# Shaping a minibinder against FliS

The binder covers a mostly helical face of FliS, a flagellar secretion chaperone from Alphaproteobacteria. This surface mixes hydrophobic side chains with polar and charged ones and extends into neighboring loops.

Target sequence: MVNSQYIDAYKKTEQSSNSVISSHEIVRTLMKELVNSMEKIVLDIQDERKRKQDNFLPYNALEEKYARQKSKNLSKSLSIIYGLQTSLDFEKALDIANNLFQLYEYCRHEIIRGFSQKIENGIIKAIDVINQIMEGWQEIPSLEK

The starting binder has 63 residues in three helices: METPKEKSKRYKKEAKELKEEYKKTGDEEKLKEAMNAYLKGIAYKAKHEGDYEIFEILMKPFE

Predicted structure:
């Protein structure tokens, strides 16, 4: 019978080489950039709504510039989410990796939906959850002091 | 009896206590327990706010 000590040691070795822990600052930086990019999408949605209410001139070259800038924030957000999801190591950090993967799926869906429908509520909720995770993530390095 | 808001606060307090125990002992199991408790705290805050999809995501493991 394969004893549990051997299996536990194998899993611990995989976890000790876990990119989640060893790349802690890289992941934190990506989460910050994701929040920044999502916040810009939220502001663009709110600004467009305000411009429509104020009857601004929406049909000039300035409007085309805004559309291209909005597209860049969407593309950046989706690229960061892809990077965060592909950086997860389910063998080294199974429990947390599962929760984070599903959360990033939620973020991706709400960003696409909010950008398309010009409804920022789901993006705001995603930002709040990522910020809370960053708070807990940030404290781990300070615990080593 | 315990509301989702109260559960959120309780789990975040538990997470803080487990982190302090990890800090004192270096027991990596306590760090894992602290992270799990912290995620439950976030989940119940979402439930309190009516965000049931986020709650279910954070309470269920990925397969």
């Amino acid at each position: 019978m394969v004893n549990s000590q051997y299996i536990d040691a194998y899993k611990k070795t995989e976890q000790s080489s876990n990119s989640v822990i060893s790349s802690h600052e890289i992941v934190r930086t990506l989460m910050k950039e994701l929040v920044n990019s999502m916040e810009k999408i939220v502001l663009d949605i709110q600004d467009e709504r305000k411009r429509k209410q104020d009857n601004f001139l929406p049909y000039n070259a300035l409007e085309e510039k805004y559309a291209r800038q909005k597209s860049k924030n969407l593309s950046k957000s989706l690229s960061i989410i892809y990077g965060l999801q592909t950086s997860l190591d389910f063998e080294k950090a199974l429990d947390i990796a599962n929760n984070l993967f599903q959360l990033y799926e939620y973020c991706r869906h709400e960003i696409i939906r909010g950008f398309s429908q010009k409804i920022e509520n789901g993006i705001i909720k995603a930002i709040d959850v990522i910020n809370q995770i960053m708070e807990g993530w940030q404290e781990i390095p300070s615990l080593e002091k | 009896m315990e509301t989702p808001k109260e559960k959120s606060k309780r789990y975040k307090k538990e997470a803080k206590e487990l982190k302090e125990e990890y800090k004192k002992t270096g027991d990596e199991e306590k760090l894992k327990e602290a992270m799990n408790a912290y995620l439950k705290g976030i989940a119940y805050k979402a439930k309190h706010e009516g965000d049931y999809e986020i709650f279910e995501i954070l309470m269920k493991p990925f397969e």

All complexes here are modeled, and all binding outcomes are predictions rather than measurements. Each trial mutates the current lead, initially the starting binder, and is compared with it.

## N36S and I54T

Binder N36, in helix 2, grazes target I96, while I54, in helix 3, packs against target Y106 and V129. Do N36S and I54T make a better binder?

No, predicted binding is far poorer, and no reliable bound arrangement emerges. Smaller, polar threonine may fill the hydrophobic site badly, though N36S could also contribute.

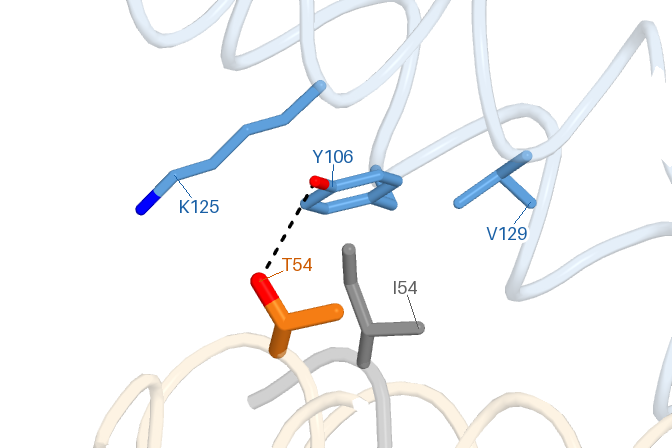
I54T near target Y106, K125 and V129, with the old side chain gray, the new one orange and target residues blue, as in all close-ups. Dashes in these pictures mark polar contacts in a single prediction; the text counts only contacts that most of the models share.

## I42S and E53W

Binder I42, in helix 2, rests on target Q132 and I133. E53, in helix 3, lies against target Y106, near the like-charged E110. Will the I42S and E53W variant bind worse?

Yes, far worse by prediction, and its placement is too uncertain to show contacts. Serine may leave a gap, or tryptophan may crowd the site.

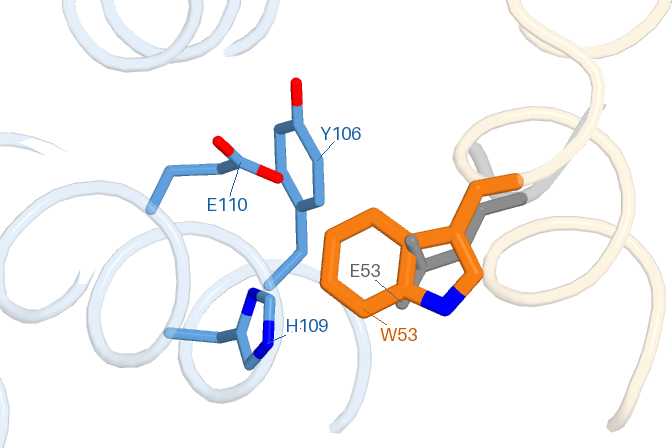
E53W near target Y106, H109 and E110.

## L31I and N36H

In helix 2, binder L31 packs against target I140 and N36 only brushes I96. Is the binder improved by L31I and N36H?

It appears so: predicted binding rises, and this becomes the current lead. I31 keeps the I140 contact, while H36 lies against target D95 and I96. The ring probably covers more surface, but either mutation could supply the gain.

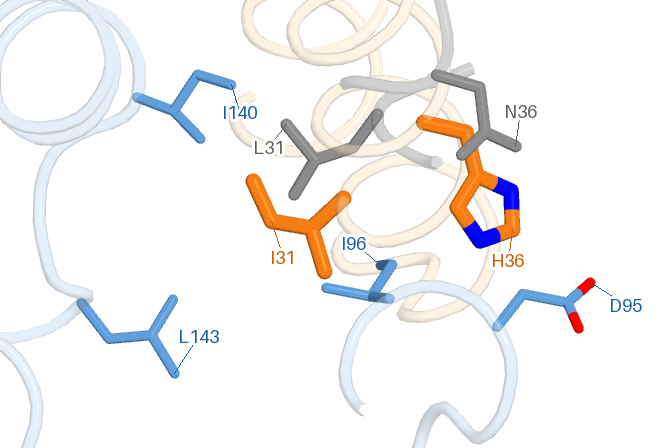
L31I and N36H near target D95, I96, I140 and L143.

## E49K

Binder E49, in helix 2, sits close to target D128, another negative charge. Should E49K bind worse than the current lead?

No, it is expected to bind better, and it is carried forward. K49 forms a salt bridge with D128, apparently turning repulsion into attraction.

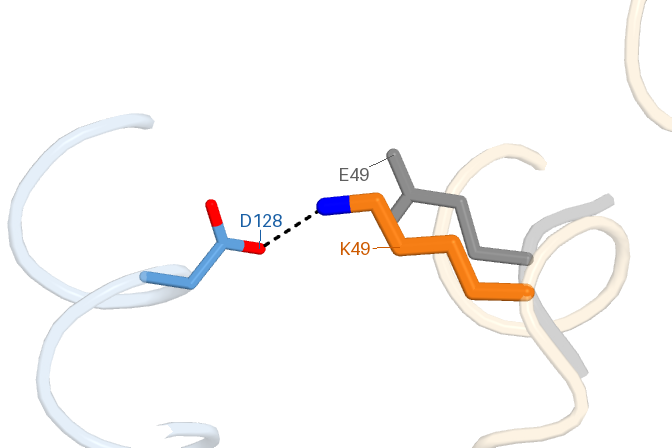
E49K near target D128.

## Y38H

Binder Y38, in helix 2, packs against target Q132 and G136 and hydrogen-bonds to both backbones. Would Y38H leave binding unaffected?

Yes, essentially, in the prediction, so the lead keeps Y38. Histidine retains both hydrogen bonds and the G136 packing, which may suffice despite lost packing on target Q132, I140 and P141.

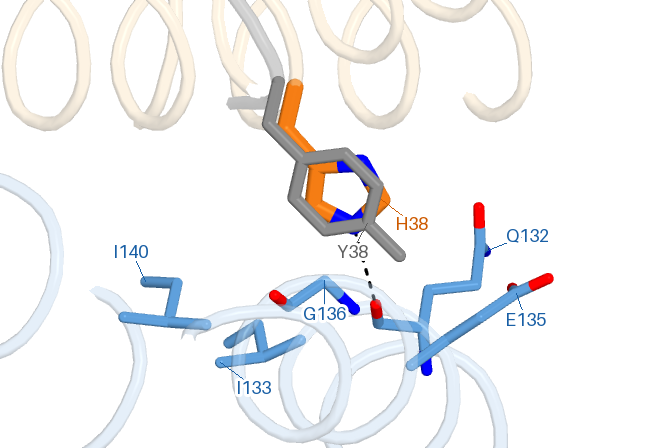
Y38H near target Q132, I133, E135, G136 and I140.

## L39V and L58V

Binder L39, in helix 2, packs against target N99, and L58, in helix 3, hydrogen-bonds to N99 through its backbone. With L39V and L58V, does binding drop?

Yes, predicted binding drops steeply. Both contacts survive, and V39 and V58 add packing on target I96 and L103, respectively, so these contacts do not explain the loss. Valine's weaker helix preference might matter.

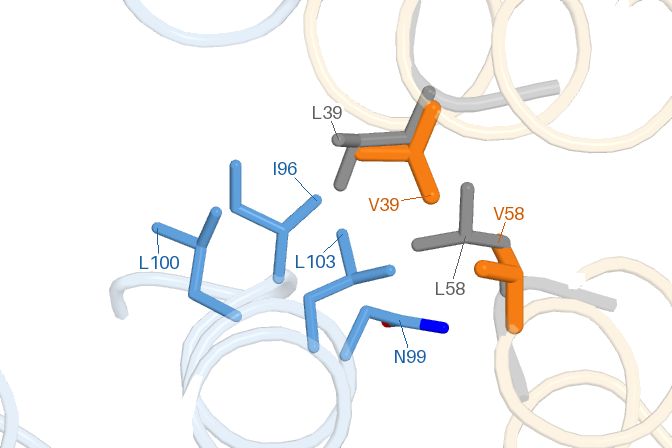
L58V and L39V near target I96, N99, L100 and L103.

## K49Y

Binder K49 pairs with target D128. Does K49Y make a better binder than the current lead?

No, it is predicted to be poorer. Y49 finds no lasting partner. With both glutamate and tyrosine trailing lysine, positive charge seems to be what helps here.

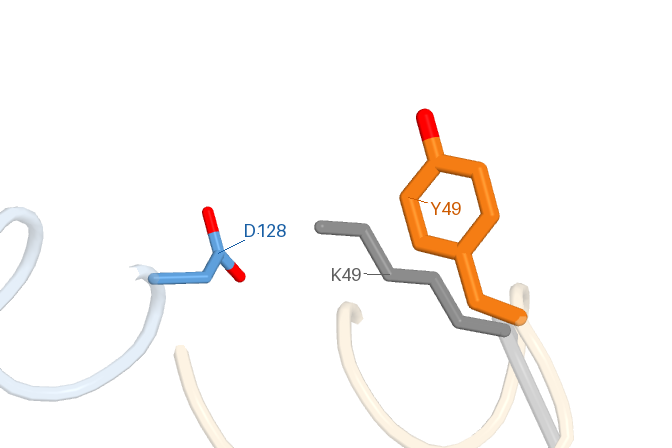
K49Y near target D128.

## I31V and H36I

In the current lead, binder I31 contacts target I140 and P141, and H36 contacts I96. Will the I31V and H36I variant bind worse?

Yes, modeled binding weakens. I36 still packs on I96, but V31 scarcely reaches its partners. The shorter side chain is a plausible cause, although losing histidine may count too.

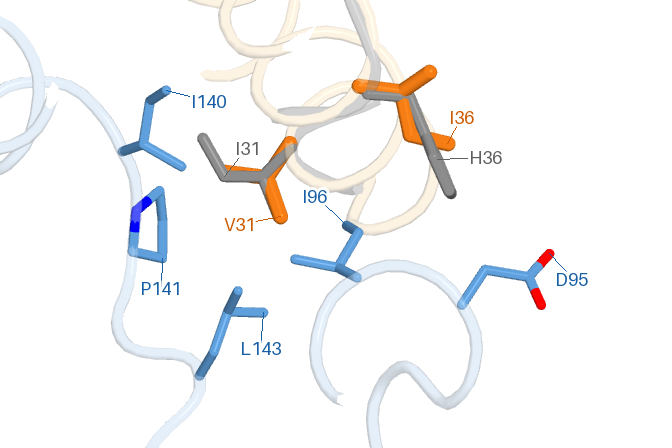
I31V and H36I near target D95, I96, I140, P141 and L143.

## Y38K

Binder Y38 lies against, and hydrogen-bonds to, target Q132 and G136. Is the binder improved by Y38K?

It appears not; predicted binding worsens. K38 keeps the Q132 hydrogen bond and packs on target I133 and I140, but leaves G136. Glycine exposes a flat patch that a ring probably covers better than a flexible chain.

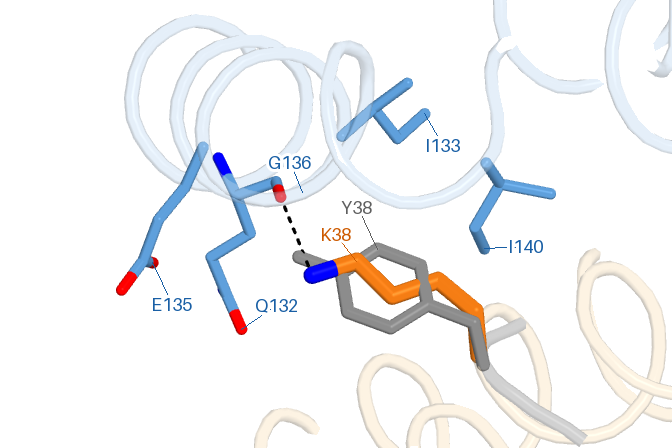
Y38K near target Q132, I133, E135, G136 and I140.

## Y38W and I42T

Binder Y38 covers target Q132 and G136, and one helical turn away I42 touches Q132 and I133. Should the Y38W and I42T variant bind worse?

No, it is expected to bind far better and becomes the current lead. W38 hydrogen-bonds to the Q132 backbone and spreads over target E135 and G136, while T42 keeps only Q132. Binder K32, L39 and K60 gain contacts with target D95, I96 and N99, respectively. A broader ring beside a smaller neighbor may seat the helix better, but the two share the credit.

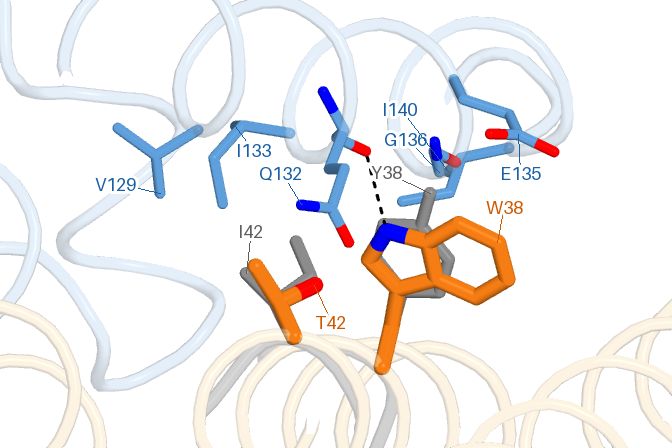
Y38W and I42T near target V129, Q132, I133, E135, G136 and I140.

## K23I and E63Y

Binder K23, in helix 1, has no persistent target contact, while the terminal E63 shares a backbone-to-backbone hydrogen bond with target D95. Would K23I and E63Y leave binding unaffected?

No, computed binding falls sharply. Neither new residue engages the target, and binder K32 and M35 lose packing on target D95 and I140, respectively. The tail may have lost an anchor, or isoleucine may disturb the binder's fold.

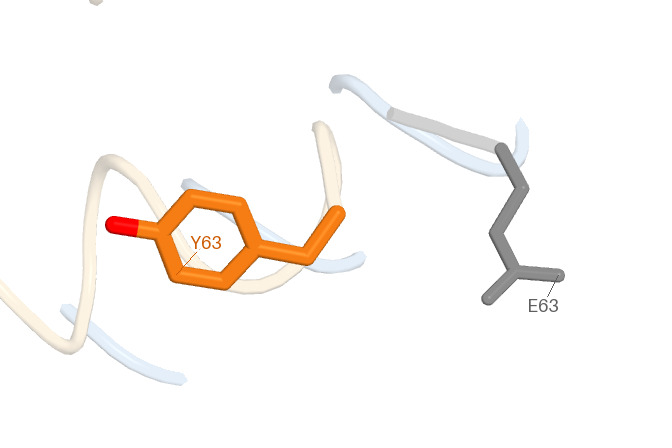
E63Y, with the old binder laid onto the new pose and no target residue near enough to draw.

## K19Y and K60N

Binder K19, in helix 1, forms a salt bridge with target E139 and a hydrogen bond to the G136 backbone. K60, in the tail, hydrogen-bonds through its backbone to target N99. With K19Y and K60N, does binding drop?

Yes, it is predicted to drop heavily. Y19 packs on target I140 and P141 instead, N60 disengages, and binder I31 loses I140. The new packing probably cannot replace the lost polar links.

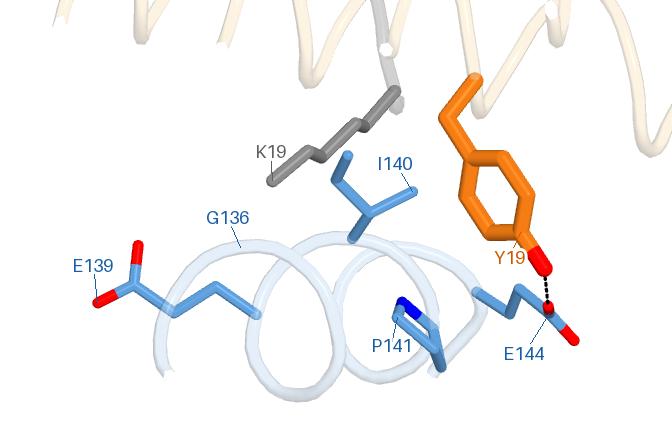
K19Y near target G136, E139, I140, P141 and E144.

## I31L and W38Y

Binder I31 rests on target I140, and W38 on E135 and G136. Do I31L and W38Y, which restore the starting residues, make a better binder?

No, a far poorer one by prediction. L31 leaves I140 and merely skims target Q5, while Y38 resumes its earlier contacts without packing on E135. Since T42 remains, it seems insufficient by itself to sustain the lead's advantage.

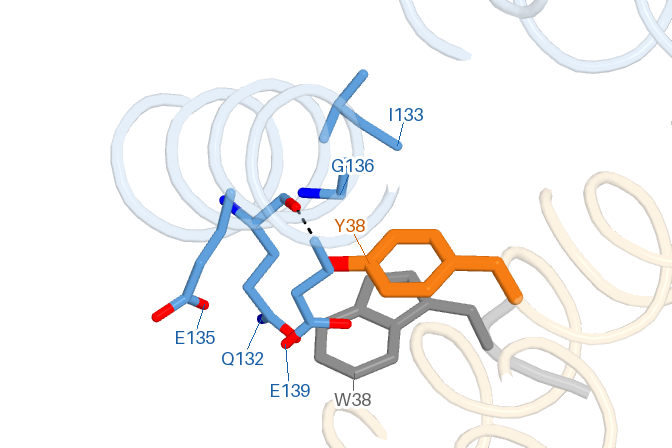
W38Y near target Q132, I133, E135, G136 and E139.

## K12R and L58M

Binder K12, in helix 1, hydrogen-bonds to target Q132, and L58 now lightly touches N99, L103 and V129. Will the K12R and L58M variant bind worse?

Yes, much worse in the model. R12 keeps the hydrogen bond, and M58 packs on V129 and bonds to N99 through its backbone. However, binder I57 loses N99 and L103, suggesting that helix 3 shifts.

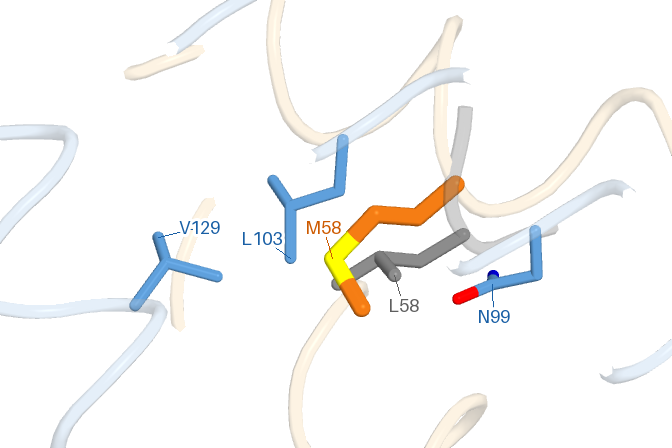
L58M near target N99, L103 and V129.

## H36K

Binder H36 now hydrogen-bonds to the backbone of target L94. Is the binder improved by H36K?

It appears not; predicted binding weakens. K36 gains a salt bridge with target D95 and packs on I96, but the L94 bond disappears, as do the bonds from binder I57 and K60 to target N99. The new charge pair may cost more in surrounding contacts than it returns.

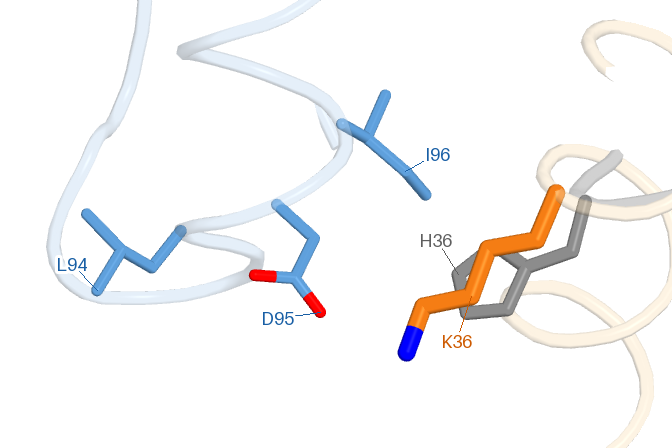
H36K near target L94, D95 and I96.

## L39S and L58M

Binder L39 packs against target I96, while L58 makes only light contacts. Should the L39S and L58M variant bind worse?

Yes, it is expected to bind far worse. S39 hardly reaches I96 or N99, M58 settles against N99, and binder I57 again loses L103. Lost hydrophobic bulk at 39 is a likely factor, but L58M, present in two large declines, may also be responsible.

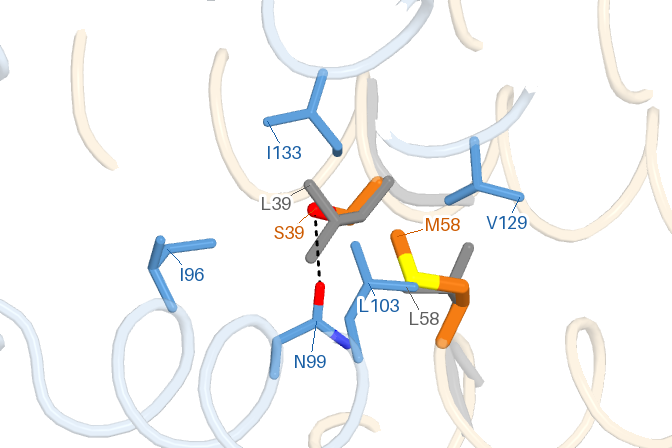
L58M and L39S near target I96, N99, L103, V129 and I133.

## The final design

The best design carries L31I, N36H, Y38W, I42T and E49K. Its modeled interface is confident, and it is predicted to bind far better than the starting binder.

Final sequence: METPKEKSKRYKKEAKELKEEYKKTGDEEKIKEAMHAWLKGTAYKAKHKGDYEIFEILMKPFE

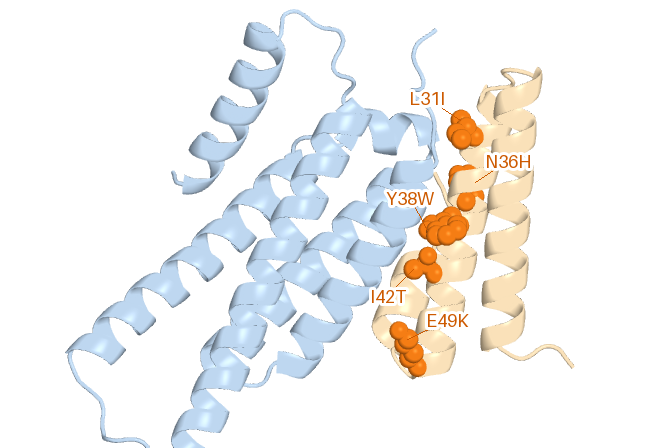
The final complex, with the target pale blue, the binder pale orange and side chains that differ from the start as orange spheres.

## What this target wants

The predictions favor a ring at binder position 38 over target G136, best as tryptophan paired with T42. They favor positive charge at 49, facing target D128, and histidine over lysine at 36, beside the loop around target D95.

Hydrophobic contacts run from binder I31 and M35 to target I140, from L39 to I96, and from I54 and I57 to the patch around Y106. Binder K19 and D51 add salt bridges to target E139 and K125, and the tail holds D95 and N99. Evidence for these positions comes from paired mutations or contacts alone, so it is less certain.

The predictions disfavor lysine at 38 and glutamate or tyrosine at 49. More tentatively, they argue against shrinking 31, 39 or 54, serine at 42, and replacing K19, L58 or the tail residues. An added contact is not enough if the mutation unsettles those around it.